# Redesigning a nanobody against a Pneumocystis protein

The target is the ribosomal protein/NADH dehydrogenase domain-containing protein from Pneumocystis, possibly a single domain of it.

Target sequence: MGRYVLPKHIKELRFHLCQISEESKNTRLFIRKAYPILKKNNPYIPVLIREALGVSPMLWVRYEYGKEENLSLEGLSVKECKERVNSLLFGT

Starting nanobody, numbered sequentially along the chain: QVQLVESGGGLVQPRGSLRLSCAASGFTLSDYFMSWYRQAPGKEREMVSTITKVLGITNYSDSVKGRFTISRDNAKNTVYLHMNSLKPEDTAVYYCNAFGIRSNPWGQGTQVTVSS

In silico complex, binder last:
């Protein structure tokens, strides 16, 4: 069962979001549930939460060799956030 | 105007193969996460496969993993779903979607019917 044990090629996660906006509400709820699991199961991978007023919710993933990918979380339900984030984290 | 047009569906026998195409117009496909969804009668639309915009990282639902392959041809502004080893439970209307486009258009879809 997937408990957010990240593949070894993932080096850093960064969530960007607005701390108060309705636009980021579901992103905040998703992160509230996922963050403890991510840190527990991946204690040596940085998971950064970058809050700023007015920013759209985003996830950035850094891989080996400086490669990065990003994913907008805007407009997603909590279920959709989980689905999209899992697609990015566990794809190949 | 932003459009996604799915094609390539049809009637196929079990264990057969099909290639679905999704042609994008009005936007550059490589700027977005692209996904395939499917919806069988009486069921919710479910995600089948995704491809990321920068690195082309792919993902698949457990039900299709190992049988379906998503790919993208940026020169043709088109995403594909190569479907192998088809089963009756793959019968559905298949849709592509470009995540993050504000209008968030859904096309008509393309029907895939796998005979039982």
């Amino acid at each position: 069962m997937g408990r957010y044990v990240l593949p070894k090629h993932i080096k850093e996660l960064r969530f960007h979001l607005c701390q108060i906006s309705e636009e980021s509400k579901n992103t905040r709820l998703f992160i509230r549930k996922a963050y403890p699991i991510l840190k527990k199961n991946n204690p040596y991978i940085p998971v950064l939460i970058r809050e700023a007023l007015g920013v759209s919710p985003m996830l950035w993933v850094r891989y080996e060799y400086g490669k990065e990918e990003n994913l907008s979380l805007e407009g997603l339900s909590v279920k959709e956030c989980k689905e999209r984030v899992n697609s990015l984290l566990f794809g190949t | 105007q932003v459009q996604l047009v799915e094609s390539g569906g049809g009637l196929v026998q079990p264990r057969g193969s099909l290639r679905l195409s999704c042609a994008a117009s009005g936007f550059t496909l490589s700027d977005y996460f692209m996904s395939w969804y499917r919806q069988a009668p009486g069921k919710e639309r479910e995600m089948v496969s995704t491809i990321t915009k920068v690195l082309g990282i792919t993902n698949y639902s457990d039900s299709v993993k190992g049988r379906f392959t998503i790919s993208r041809d940026n020169a043709k502004n088109t995403v594909y779903l190569h479907m192998n080893s088809l089963k009756p439970e793959d019968t559905a209307v298949y849709y592509c979607n470009a995540f993050g486009i504000r209008s968030n258009p859904w096309g008509q879809g393309t029907q895939v019917t796998v005979s039982s």

Plausible as they may seem, all structures and binding effects here are predicted, not measured.

## CDR2 and its partners on the target

The first replacement is L55D. The binder's Leu55 rests against the target's Tyr63 and Lys67 and makes a backbone hydrogen bond to Glu69. The variant is predicted to bind much more weakly, with no reliable bound structure. Aspartate probably gives up useful nonpolar packing while bringing negative charge close to the target's glutamates.

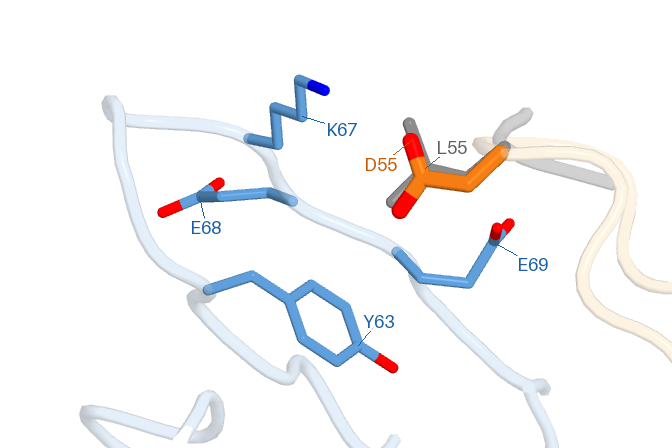
L55D on the baseline's pose near the target's Tyr63, Lys67 and Glu69, with the old side chain gray, the new one orange and target residues blue. These views use one predicted model apiece and draw its polar contacts as dashes; a bond that most other predictions lack is treated as absent in the text.

Next comes N59H/I101S/N104H. Asn59 touches the target's Ser87 and Gly91, hydrogen-bonding to the Ser87 backbone, while Ile101 and Asn104 have no lasting contacts. This variant is predicted to bind more tightly and becomes the baseline. His59 loses that hydrogen bond but extends its packing to the target's Phe90; Ser101 and His104 only graze the target. The added ring contact may help, though the three effects cannot be separated.

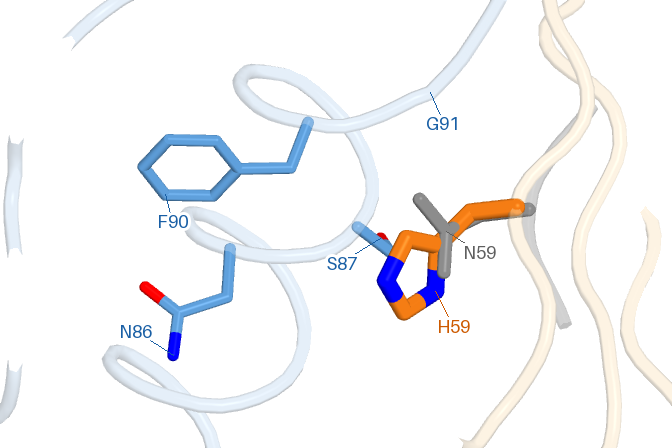
N59H beside the target's Ser87, Phe90 and Gly91.

## The CDR loops along the strands and helix

In V54I/F99L/S101F, the outgoing Val54 packs against the target's Glu69 and bonds to it through the backbone. Phe99 covers the target's Leu71, Ser72, Leu76 and Arg84, and Ser101 brushes Ser72 and Glu74. Much weaker binding is predicted, and no convincing complex forms. Reshaping two neighboring parts of CDR3 could spoil its fit, but no replacement is isolated.

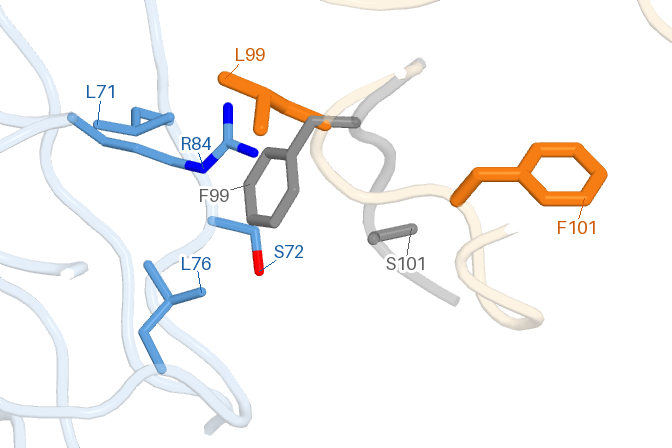
F99L and S101F on the baseline's pose, with the target's Leu71, Ser72, Leu76 and Arg84.

D31S changes a CDR1 aspartate that has no consistent contact with the target. The variant is predicted to bind more tightly, so Ser31 is carried forward. The serine makes no consistent contact either, leaving the gain unexplained by the contacts.

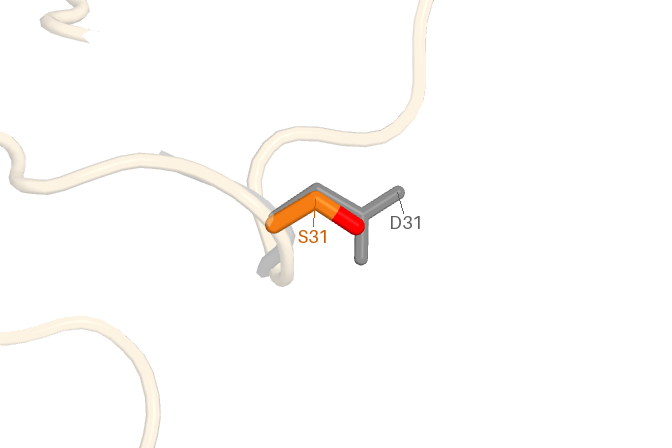
D31S, with no target residue close enough to draw.

S35G/I57R/N97T replaces Ser35 and Asn97, both hydrogen-bonded to the target's Arg84, and Ile57, which lies against Tyr63, Gly91 and Thr92. It is predicted to bind far more weakly. Arg57 gains a hydrogen bond to the target's His9, but Gly35 and Thr97 lose touch with Arg84, and the binder's Tyr37 loses its bond to Glu83. Stripping polar partners from the helix plausibly outweighs the new bond.

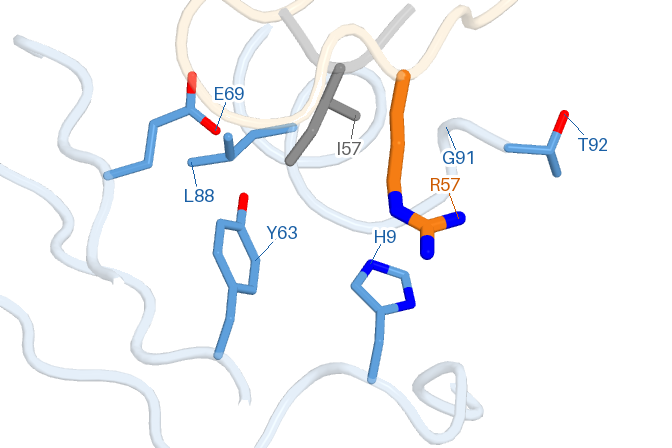
I57R among the target's His9, Tyr63, Gly91 and Thr92.

With T52H/V54Y/F99M, Thr52 is also in play, a residue that packs against and hydrogen-bonds to the target's Glu69. Val54 shares that partner, and Phe99 lies over the patch around Leu71. The prediction is much weaker binding, without a dependable pose. Two rings might crowd Glu69, although Met99 could also contribute.

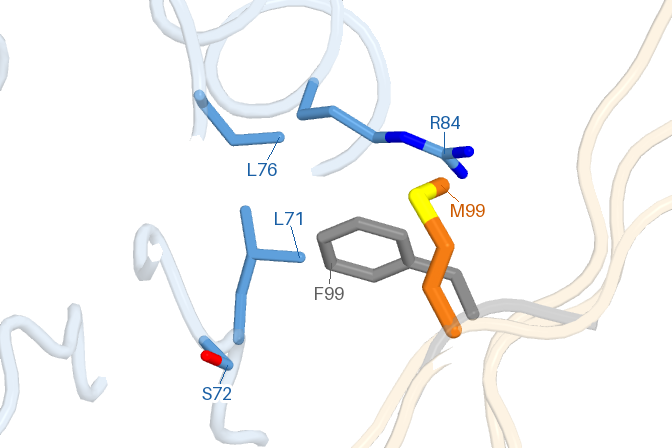
F99M on the baseline's pose, facing the target's Leu71, Ser72, Leu76 and Arg84.

T52M/L55V/F99E changes two more-or-less adjacent partners of the target's Glu69, Thr52 and Leu55, along with Phe99 on the Leu71 patch. This variant is predicted to bind far more weakly, and its placement is uncertain. Methionine lacks threonine's hydroxyl, valine has less reach than leucine, and glutamate puts charge beside the target's leucines; any of these could matter.

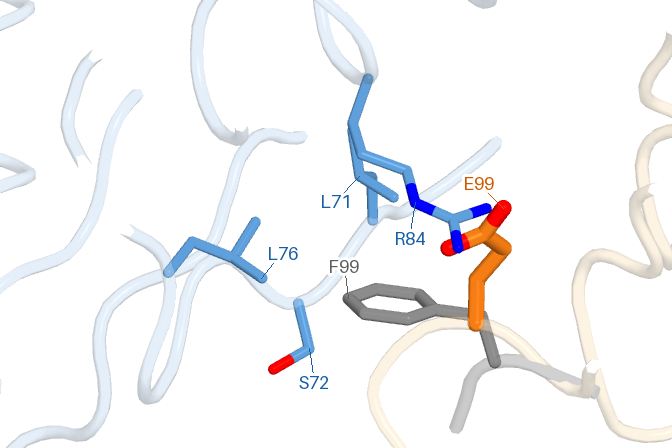
F99E on the baseline's pose, near the target's Leu71, Leu76 and Arg84.

S35E/T52R/K53L alters residues that hydrogen-bond to the target: Ser35 to Arg84, Thr52 to Glu69, and Lys53 to Asn70 and, through the backbone, Glu69. Predicted binding is much weaker, with no trustworthy complex. Glu35 and Arg52 look like complementary charges for their partners, but they may be too long for sites that suit small hydroxyl side chains.

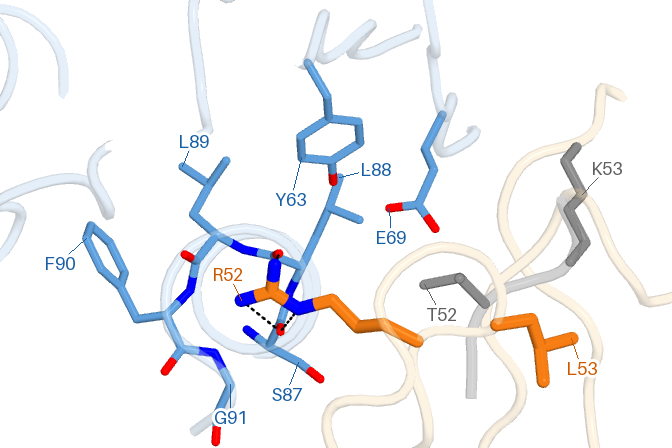
T52R and K53L, with the target's Tyr63, Glu69 and Ser87 through Gly91.

Now N97T appears alone, replacing the asparagine that hydrogen-bonds to the target's Arg84. It is predicted to bind much more weakly, and no clear binding mode remains. Threonine is polar too, but probably cannot put an oxygen where the amide does. This replacement alone could account for the earlier S35G/I57R/N97T result.

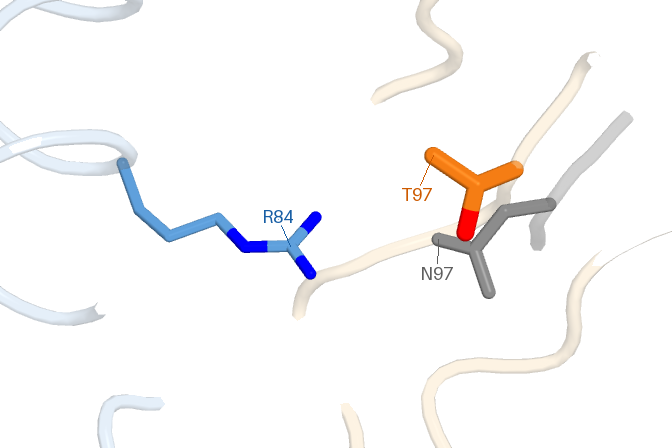
N97T and the target's Arg84.

F33I/F99Q/R102L replaces both phenylalanines that touch the target's Leu71. Phe33 also meets Glu69, Asn70 and Leu88, whereas Arg102 has no stable partner. Far weaker binding is predicted, with no settled pose. Removing both rings at once may leave too little nonpolar surface against Leu71.

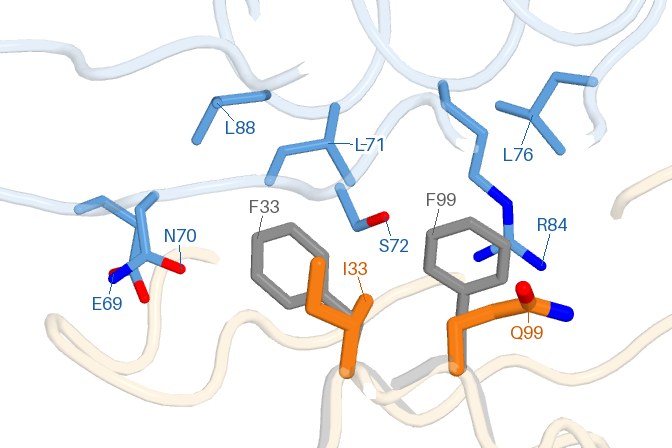
F99Q and F33I on the baseline's pose, around the target's Leu71, Arg84 and Leu88.

In F33Y/T52N/V54R, all three original residues touch the target's Glu69, with Phe33 also reaching Asn70, Leu71 and Leu88. The variant is predicted to bind much more weakly and has no credible pose. An extra hydroxyl, an altered hydrogen-bond geometry or a long arginine could each disturb this closely packed region.

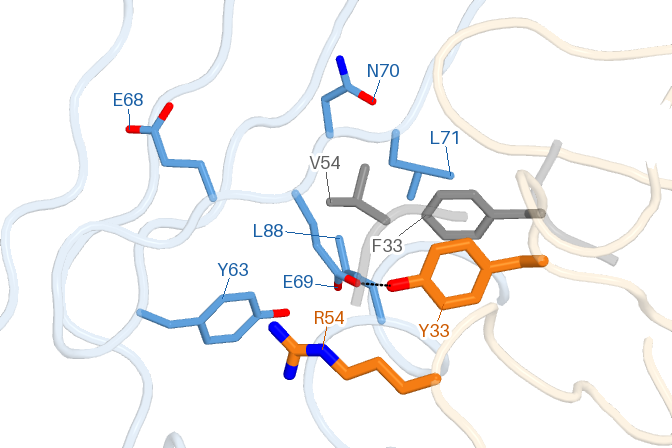
F33Y and V54R, with the target's Glu69, Asn70, Leu71 and Leu88.

## Around His9, Arg84 and Ser72

G56L/I57R/F99T starts from Gly56, which skims the target's Glu69 and Thr92; Ile57, against Tyr63, Gly91 and Thr92; and Phe99, over Leu71, Ser72, Leu76 and Arg84. The combination is predicted to bind more tightly and becomes the baseline.

Arg57 hydrogen-bonds to the target's His9 and the Gly91 backbone while still packing against Tyr63 and Thr92. Thr99 trades broad packing for a hydrogen bond to Arg84, and Leu56 hardly engages. Elsewhere in the binder, Phe33 shifts toward the target's Arg84 and His59 gains a bond to Ser87. The added polar contacts likely help, though no single replacement can take the credit. Evidently, position 99 does not have to be aromatic.

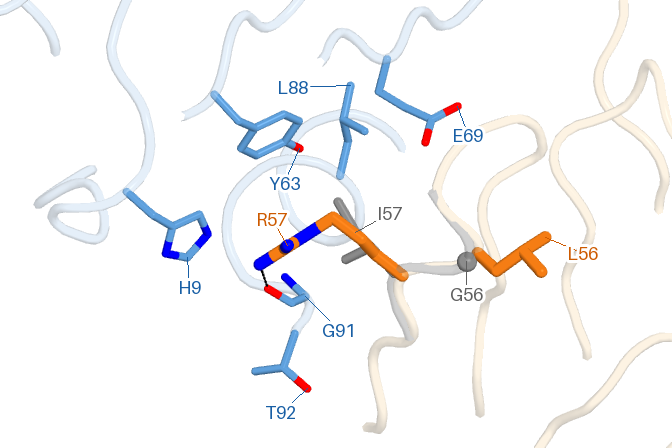
I57R and G56L near the target's His9, Tyr63, Glu69, Gly91 and Thr92.

G100Q adds a side chain to a CDR3 glycine that makes a backbone hydrogen bond with the target's Ser72. The result is much weaker predicted binding. Gln100 loses the bond and only brushes Ser72, and the binder's Lys53 stops packing against Asn70. Glycine's small size or backbone freedom probably allows the close approach.

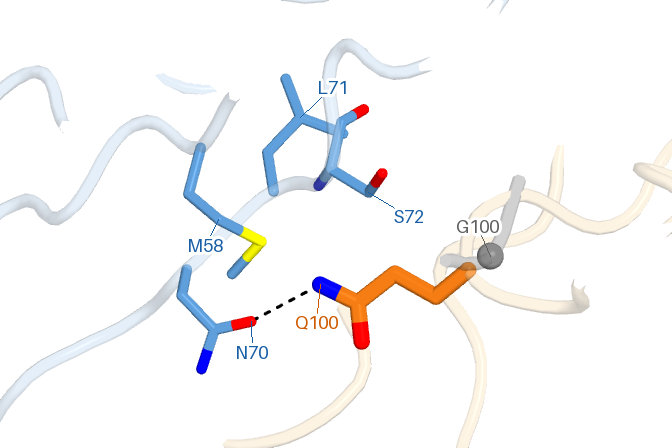
G100Q beside the target's Asn70, Leu71 and Ser72.

## Loop positions near Glu69 and Glu74

V54I is tested by itself, at the valine that packs against the target's Glu69 and shares a backbone bond with it. The variant is predicted to bind about as tightly as the baseline, which keeps Val54. Isoleucine preserves both interactions, suggesting that the trouble in V54I/F99L/S101F lay in CDR3, although the baseline has since changed.

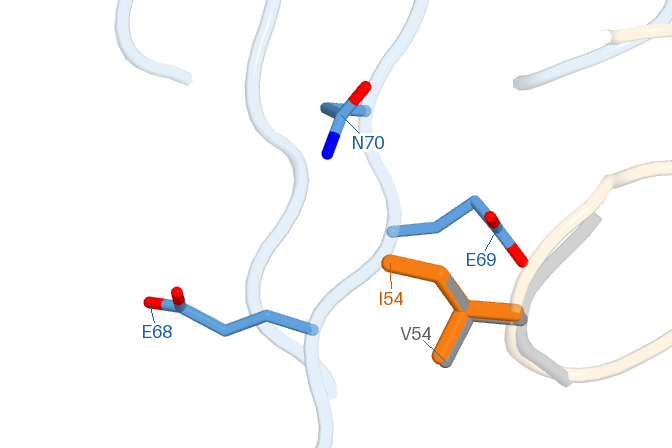
V54I next to the target's Glu68, Glu69 and Asn70.

R102N replaces an arginine that now has a glancing contact with the target's Glu74. Predicted binding is essentially unchanged, and Arg102 stays. Asn102 has no persistent contact, so the nearby opposite charges seem to have contributed little.

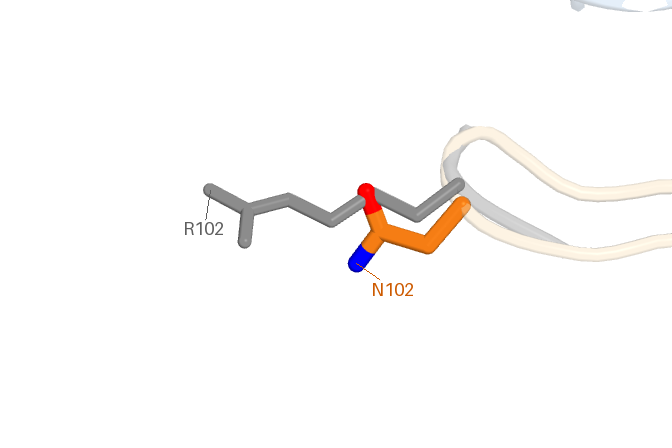
R102N, with no target residue near enough to show.

K53D reverses the charge of Lys53, which packs against and hydrogen-bonds to the target's Asn70 and has a backbone bond to Glu69. This variant is predicted to bind far more weakly, with no reliable docking position. Aspartate is shorter, lacks lysine's hydrogen-bond donor and may be repelled by the target's Glu68 and Glu69.

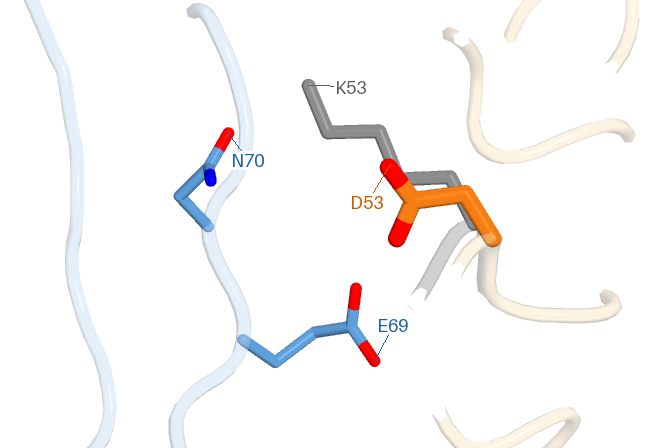
K53D on the baseline's pose, by the target's Glu69 and Asn70.

V54G/L55S/H59N shrinks three CDR2 residues. Val54 contacts the target's Glu69, Leu55 lies against Tyr63, Lys67 and Glu68, and His59 meets Ser87, Phe90 and Gly91. Much weaker binding is predicted, and the complex is poorly defined. Lost packing is a likely cause, consistent with L55D, and glycine may also loosen the loop.

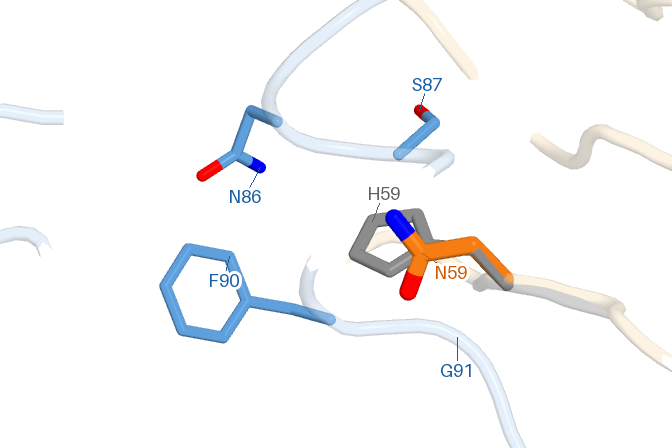
H59N on the baseline's pose, near the target's Ser87, Phe90 and Gly91.

L56K puts a positive charge in place of Leu56, which only skims the target's Glu69. It is predicted to bind about equally well, so Leu56 remains. Lys56 makes the same marginal contact and no salt bridge, suggesting that this side chain matters little.

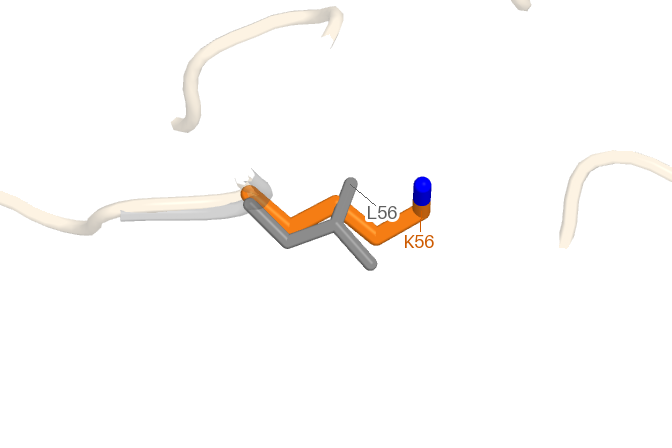
L56K, with no target residue within drawing range.

## The interface as a whole

The best design carries D31S/G56L/I57R/N59H/F99T/I101S/N104H. It is predicted to bind much more tightly than the starting nanobody, with a confidently modelled interface.

Its sequence: QVQLVESGGGLVQPRGSLRLSCAASGFTLSSYFMSWYRQAPGKEREMVSTITKVLLRTHYSDSVKGRFTISRDNAKNTVYLHMNSLKPEDTAVYYCNATGSRSHPWGQGTQVTVSS

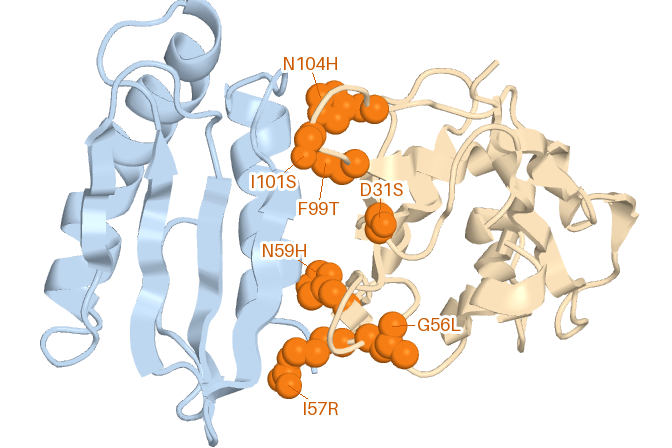
The final complex, with the target pale blue, the binder pale orange and side chains that differ from the start as orange spheres.

The predictions favor a CDR2 that fits closely along the target's strands. Thr52 and the backbone of binder residues 53 to 55 hold the target's Glu69, Lys53 bonds to Asn70, and Leu55 supplies nonpolar bulk against Tyr63 and Lys67. Either valine or isoleucine suits position 54. Further along, Arg57 reaches the target's His9 and His59 lies against Ser87 and Phe90, though each arrived with other replacements.

On the helix, the favored design surrounds the target's Arg84 with neutral hydrogen-bond partners: Tyr37, Asn97 and Thr99. The binder's Phe33 packs against Leu71 and Arg84, and its Glu44 forms a salt bridge with Lys79. Gly100 keeps the binder's backbone close to the target's Ser72, while positions 56 and 102 appear tolerant.

The clearest things to avoid, according to the predictions, are aspartate at binder position 53 or 55, threonine at 97 and a bulky side chain such as glutamine at 100. Replacing Thr52 or Phe33 also looks risky, although those changes were only tested in combinations.